Designing a nanobody against a Parabacteroides DUF4248 protein

The target was a DUF4248 domain-containing protein from Parabacteroides.

Target sequence: MEETRNYTRVWAFYELALCYFPESTPKVASEKLRRWINESGNLKDKLLALDWKPGKKLLTPRQSTCIFDHLGEP

Starting nanobody, numbered sequentially rather than by an antibody scheme: QVQLVESGGGLVQPGGSLRLSCAASGFTLRNYNVNWYRQVPGQGLEWVTSINYRGSTDYADSVKGRFTVSRDNPKSTVSLQMNSLKPEDTGVYYCMAENVRNPDDKHWGQGTQVTVSS

Predicted complex (target, then binder):
């Protein structure tokens, strides 16, 4: 197996979404990840506290780490 | 048939304790993140706590230090230990399990009533 990814960086939203949903198109993966963020526990609130705004195309390292910690790494 | 079922609710005095259980049948919780919500009469759902499939936990500020969530994957259960209960903890408690690889694969329990009253 592999490989270790560098998760501590800036991510494009669609890029991170494709890690969770690699069988989807970028658009479909992004839609699924956005739904998941909205519906999973307190994840949306945690991201908003880290200055995330719905619709942003980039995630800061703290925002992406928050997602990985909450949902589990892809 | 796939089911997620809460149990352990009841009536308790302020300062008391209850332990809720969330049990899966027809599927295993191993690859699921589990969230607890509660419904207070006349209000929407309030998030209470989460435990992800790797065991990492998070808690609403209103319950930190009083509630502890844990999981037992071999038994396909998640437990919510509620200590130092207050009247404002009264509500219907729901667990929701979501698949870590498929957000459309969600299961909601039916809810269990918790009443904290003198």
């Amino acid at each position: 197996m592999e490989e270790t990814r560098n998760y501590t960086r800036v991510w494009a939203f669609y890029e991170l979404a494709l890690c969770y949903f690699p069988e989807s198109t970028p658009k479909v993966a992004s839609e699924k990840l956005r739904r998941w963020i909205n519906e999973s526990g307190n994840l949306k609130d945690k991201l908003l506290a880290l200055d995330w705004k719905p619709g942003k195309k980039l995630l800061t390292p703290r925002q992406s780490t928050c997602i990985f910690d909450h949902l589990g790494e892809p | 048939q796939v089911q997620l079922v809460e149990s352990g609710g009841g009536l308790v005095q302020p300062g008391g304790s209850l332990r809720l259980s969330c049990a899966a049948s027809g599927f295993t919780l191993r690859n699921y993140n589990v969230n607890w919500y509660r419904q207070v009469p006349g209000q929407g759902l309030e998030w209470v706590t989460s435990i992800n499939y790797r065991g990492s936990t998070d808690y609403a500020d209103s319950v930190k230090g009083r509630f502890t969530v844990s999981r037992d994957n071999p038994k396909s259960t998640v437990s919510l230990q509620m200590n130092s209960l207050k009247p404002e903890d009264t509500g219907v408690y729901y667990c929701m399990a979501e698949n870590v690889r498929n957000p459309d694969d969600k299961h909601w329990g039916q809810g269990t009533q918790v009443t904290v009253s003198s």

All structures here were computed, and every binding outcome is a prediction drawn from a modeled interface, not a measurement.

The first design, Y53S in the binder's CDR2, was predicted to be tolerated. Y53 had rested against target G72 and hydrogen-bonded to the backbone of E73, while serine made no lasting contact. Those interactions seemed dispensable in this setting, but removing them gained nothing, so the starting sequence remained the incumbent, the best design so far.

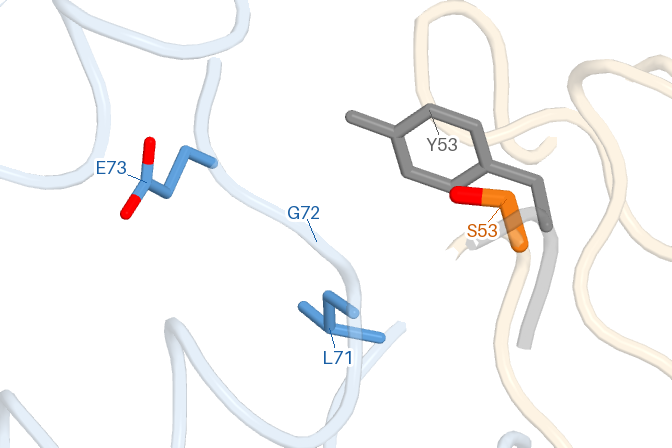
Y53S beside target L71, G72 and E73, with the old side chain in gray, the new one in orange and the target's residues in blue. Here and below, any dashes link polar atoms that lie close in one sampled model; the text goes by what most predictions agree on, which may be fewer bonds.

N99I, in CDR3, also left predicted binding about the same. N99 had only grazed target W36, and isoleucine found no steady partner. The pose shifted: binder R54 gained a salt bridge to target D69, and binder E98 and R101 gained hydrogen bonds to the target backbone. Meanwhile, binder N35 and W47 came away from target G41, and binder Y37 lost its bond to the target's E39 backbone. Gains and losses may have canceled, and the change was not kept.

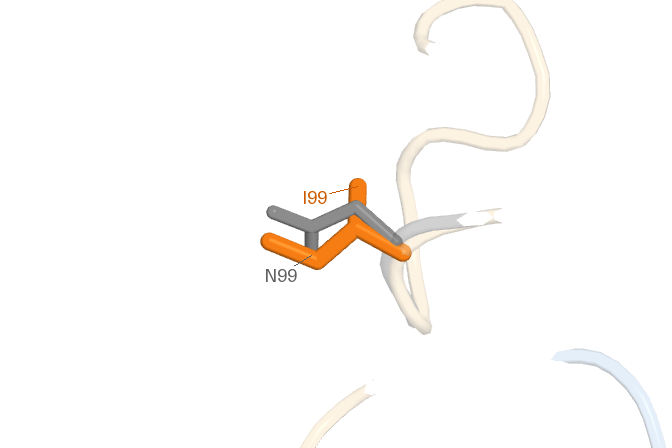
N99I, with the old binder laid onto the new pose and no target residue near enough to draw.

With P103D, further along CDR3, the nanobody was predicted to bind worse. Proline had sat against the target's aromatic F21 and W36, whereas the aspartate design could not be placed with confidence. A carboxylate is costly to pull out of water, which probably made it a poor fit for this greasy patch.

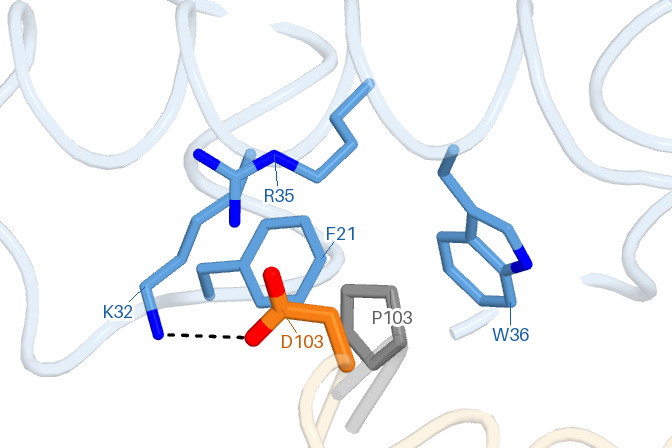
P103D with target F21, K32, R35 and W36.

R54T in CDR2 was predicted to be very damaging. The arginine had formed a salt bridge with target E73, and no reliable pose emerged without it. Threonine is short and neutral, so it presumably offered neither the reach nor the charge to engage that acidic residue.

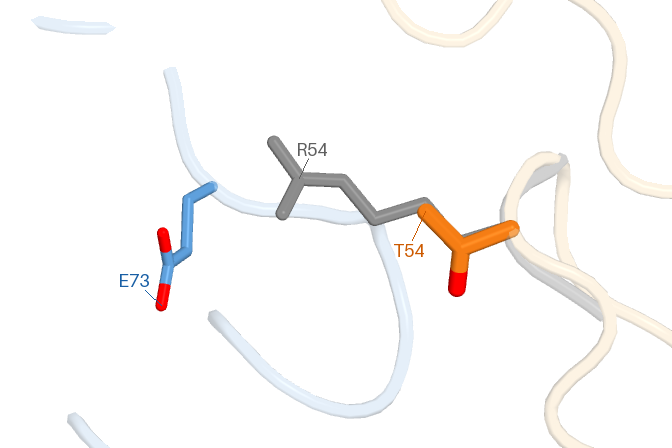
R54T near target E73, with the variant laid onto the earlier design's pose.

The design carrying R101M in CDR3 was predicted to bind far more tightly. Arginine had brushed target F21, E73 and P74, and methionine made similarly light contact with Y20, F21 and W36. Elsewhere, binder N52 settled against target L71 and binder R54 gained hydrogen bonds to the backbone of target E73 and P74, although binder Y37 lost its bond to target E39. A flexible, nonpolar side chain plausibly suited the aromatic surroundings better than a charge did. Since its own contacts were faint, some of the benefit may have come through CDR2. This design became the incumbent, and R101M was carried forward.

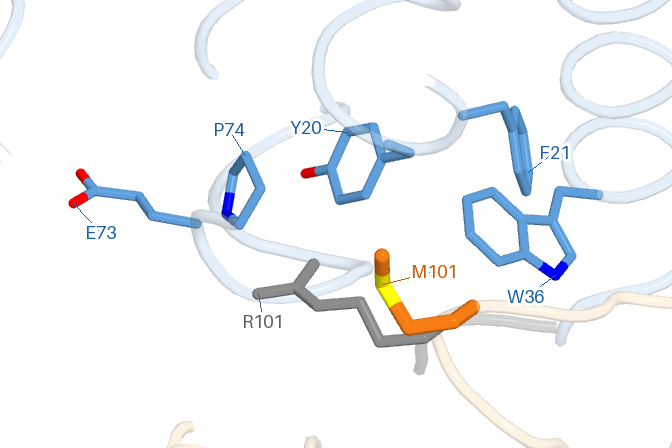
R101M among target Y20, F21, W36, E73 and P74.

Against that incumbent, N99Y was predicted to bind much more weakly. Like isoleucine before it, tyrosine gave up the slight contact with target W36, found nothing steady in return and moved the pose. Binder N33 switched its hydrogen bond from the backbone of target L71 to that of H70, and binder N35 and Y37 no longer lay against target G41. New contacts from binder E98 and V100 evidently did not compensate. Position 99 seemed to matter indirectly, through how the nanobody was seated.

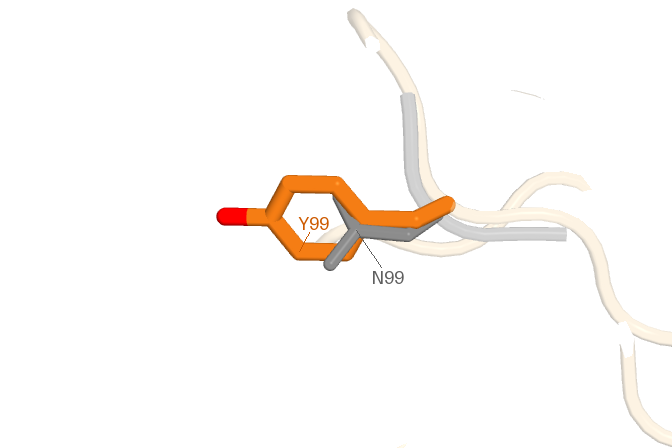
N99Y, with the old binder overlaid on the new pose and no target residue within drawing range.

S56I, in CDR2, made predicted binding far worse. Serine and isoleucine both just skimmed target D69, so the direct contact explained little. The losses were nearby: binder N52 left target L71, and binder R54 lost its packing against target G72 and its bond to the E73 backbone. The branched side chain may have disturbed the shape of the CDR2 turn.

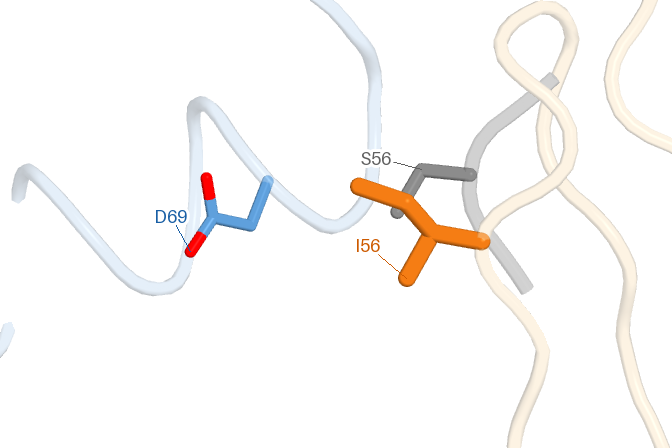
S56I next to target D69.

D58Y, at the end of CDR2, was predicted to be highly damaging. Aspartate had paired with target K46 in a salt bridge, and the tyrosine design had no dependable pose. Losing the negative charge opposite that lysine was a likely cause.

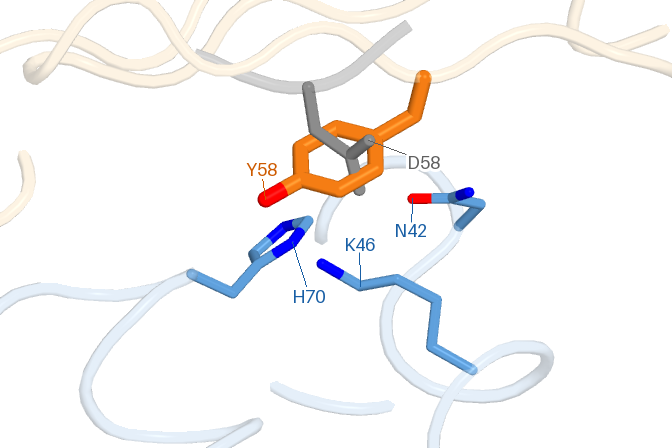
D58Y with target N42, K46 and H70.

In CDR1, N33T gave a design predicted to bind much worse. N33 had hydrogen-bonded to the backbone of target L71, and with threonine the placement of the nanobody became uncertain. Threonine can form hydrogen bonds too, but its hydroxyl sits closer to the main chain and may have fallen short of this partner.

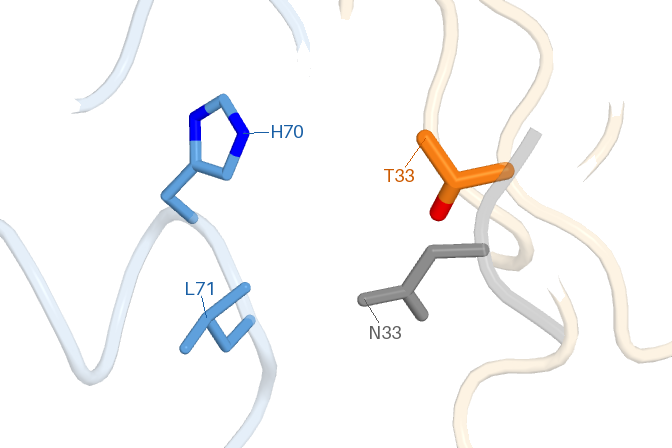
N33T beside target H70 and L71.

R54W was predicted to weaken binding greatly. In the incumbent, R54 lay along target G72 and E73 and hydrogen-bonded to the backbone of E73 and P74. Tryptophan yielded no trustworthy pose. With both a small and a large replacement faring badly, size alone was an unlikely explanation. The target's C-terminal tail appeared to favor arginine's flexible reach and positively charged, hydrogen-donating tip.

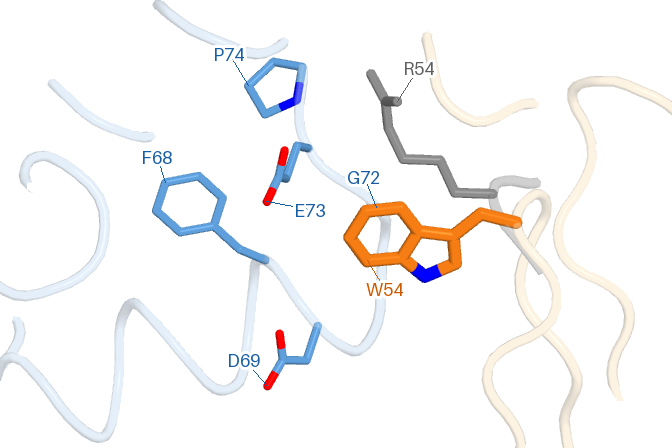
R54W with target F68, D69, G72, E73 and P74.

The Y53I design was predicted to bind far more weakly. Tyrosine had still been touching target G72 and bonding to the E73 backbone, and the isoleucine version could not be positioned reliably. Those contacts alone did not explain the result, because serine had shed them at no apparent cost. Isoleucine's branching may have strained the loop, or Y53 may have mattered more once R101M was present.

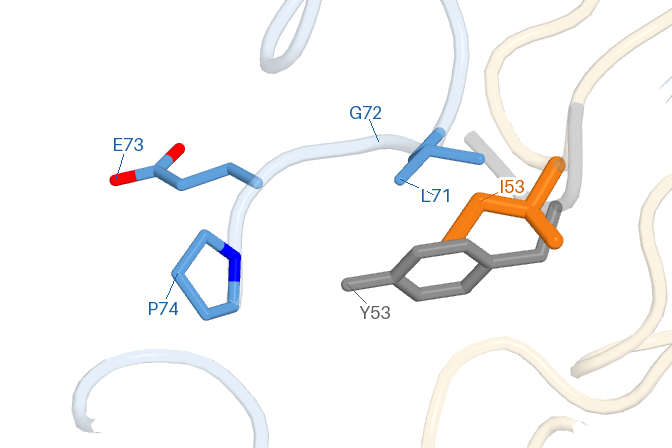
Y53I beside target L71, G72, E73 and P74.

N35Y, in CDR1, was predicted to be strongly damaging. Asparagine had rested on target G41, and tyrosine covered S40 as well, while binder Y37 regained its bond to the target's E39 backbone. However, binder E98 lost its packing against target S40, and binder R54 lost its contact with target G72 and its bond to P74. The ring seemed to win its extra contact by displacing more useful ones.

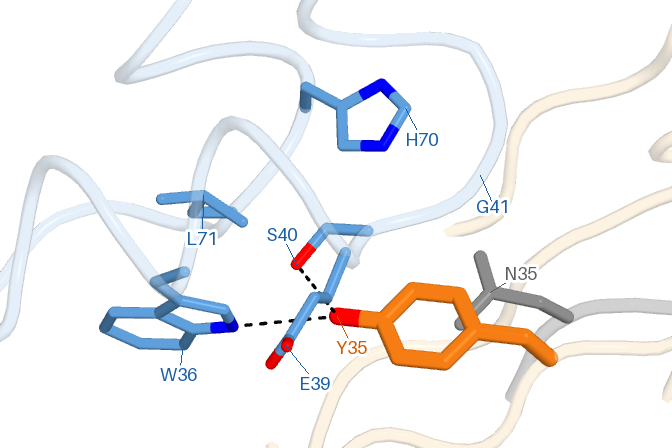
N35Y among target W36, E39, S40, G41, H70 and L71.

With D58G, predicted binding was much worse. Glycine left no side chain to pair with target K46, and the model gave no convincing pose. As glycine had done no better than tyrosine, the missing carboxylate looked a likelier cause than crowding.

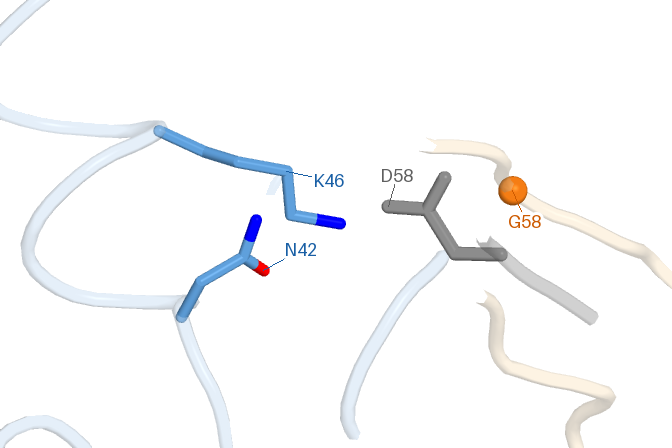
D58G near target N42 and K46.

The CDR3 change N102Y was predicted to make binding far weaker. N102 had made only glancing contact with target F21 and W36, and the new design's pose was uncertain. The contacts did not account for so large an effect, though an altered loop shape was one possibility.

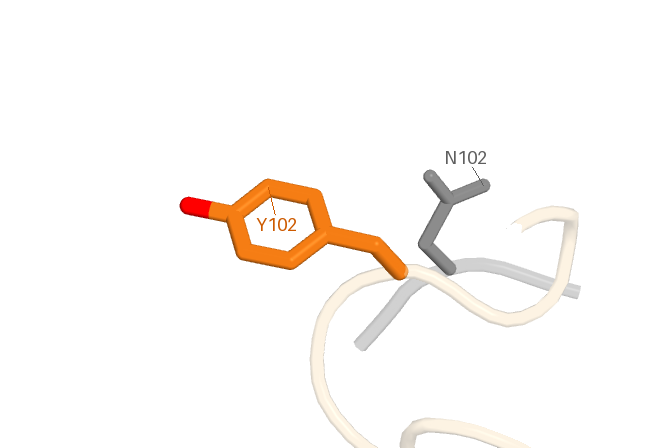
N102Y, with no target residue close enough to be shown.

P103V was predicted to be advantageous. Proline had nestled against target F21, K32 and W36. Valine kept those partners, added R35, and hydrogen-bonded to that arginine through its own backbone. Nearby, binder V100 gained a backbone hydrogen bond to target W36 and packing against L71, and binder M101 settled onto target Y20, although binder N52 lost its packing against target L71. Unlike aspartate, valine kept the position nonpolar, and removing proline's constraint may have let CDR3 fit more closely. The design with R101M/P103V became the incumbent.

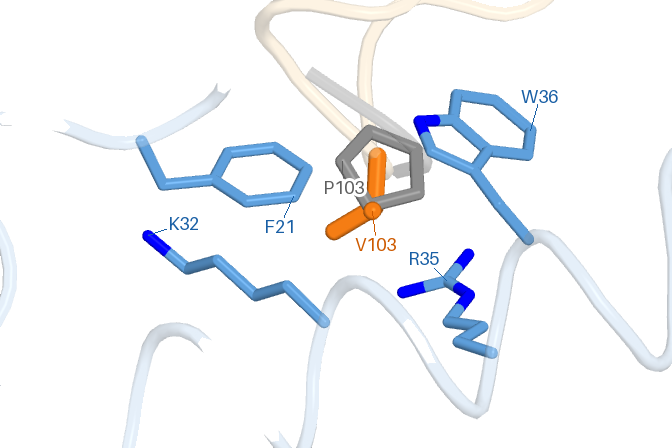
P103V with target F21, K32, R35 and W36.

E98W, near the start of CDR3, produced a design predicted to bind far worse. Glutamate had lain against target W36 and S40 and hydrogen-bonded to S40. With tryptophan there was no well-defined pose. An indole cannot accept a hydrogen bond as a carboxylate does, and it may also have been too bulky for the site.

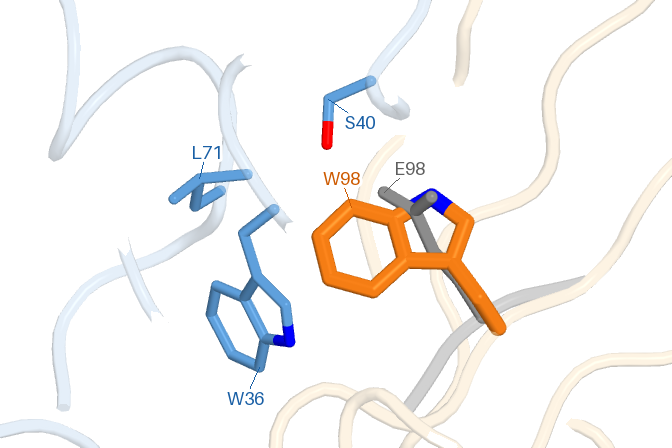
E98W beside target W36, S40 and L71.

The D58Q design was predicted to bind much more weakly. Glutamine still reached target K46, but a hydrogen bond replaced the salt bridge, and binder N52 lost its bond to the backbone of target H70. Together with tyrosine and glycine, this suggested that the position needed the negative charge itself and that polarity was not enough.

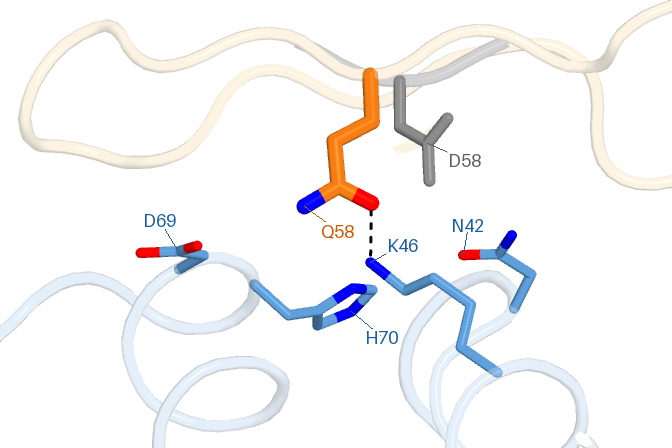
D58Q with target N42, K46, D69 and H70.

The best design overall was R101M/P103V. It was predicted to bind far better than the starting nanobody, with moderate confidence in its modeled interface.

Final sequence: QVQLVESGGGLVQPGGSLRLSCAASGFTLRNYNVNWYRQVPGQGLEWVTSINYRGSTDYADSVKGRFTVSRDNPKSTVSLQMNSLKPEDTGVYYCMAENVMNVDDKHWGQGTQVTVSS

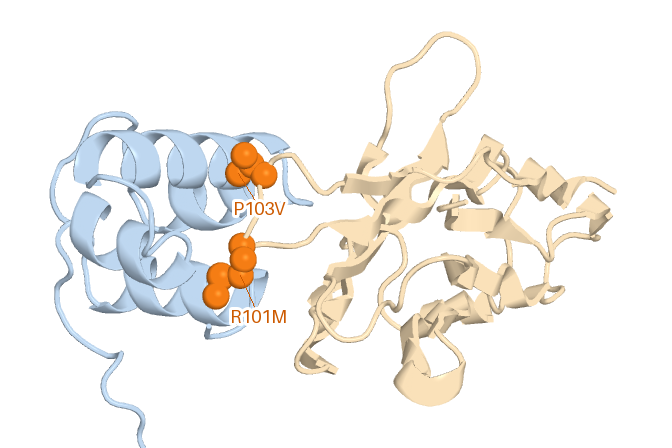
The whole final complex, with the target in pale blue, the binder in pale orange and the side chains changed by R101M/P103V as orange spheres.

For this target, the predictions favored a nonpolar stretch of CDR3 surrounded by well-placed polar contacts. Binder V100, M101 and V103 covered the target patch around Y20, F21, W36 and L71, and both improvements came from modest hydrophobic side chains there. Around that patch, the models favored a negative charge at binder position 58 for target K46, arginine at 54 for the target's G72 to P74 tail, asparagine at 33 for the target's L71 backbone, and glutamate at 98 for target S40. Binder D104 and K106 formed salt bridges with target R35 and E39, and framework Y37 and W47 met the target between E39 and N42, though none of these was tested by a change.

The predictions argued against charge facing the aromatic patch, as with binder R101 or D103, and against neutralizing binder R54 or D58. They also disfavored large aromatic rings at binder positions 35, 98, 99 and 102, and isoleucine at 53 or 56, even where the original residue hardly reached the target.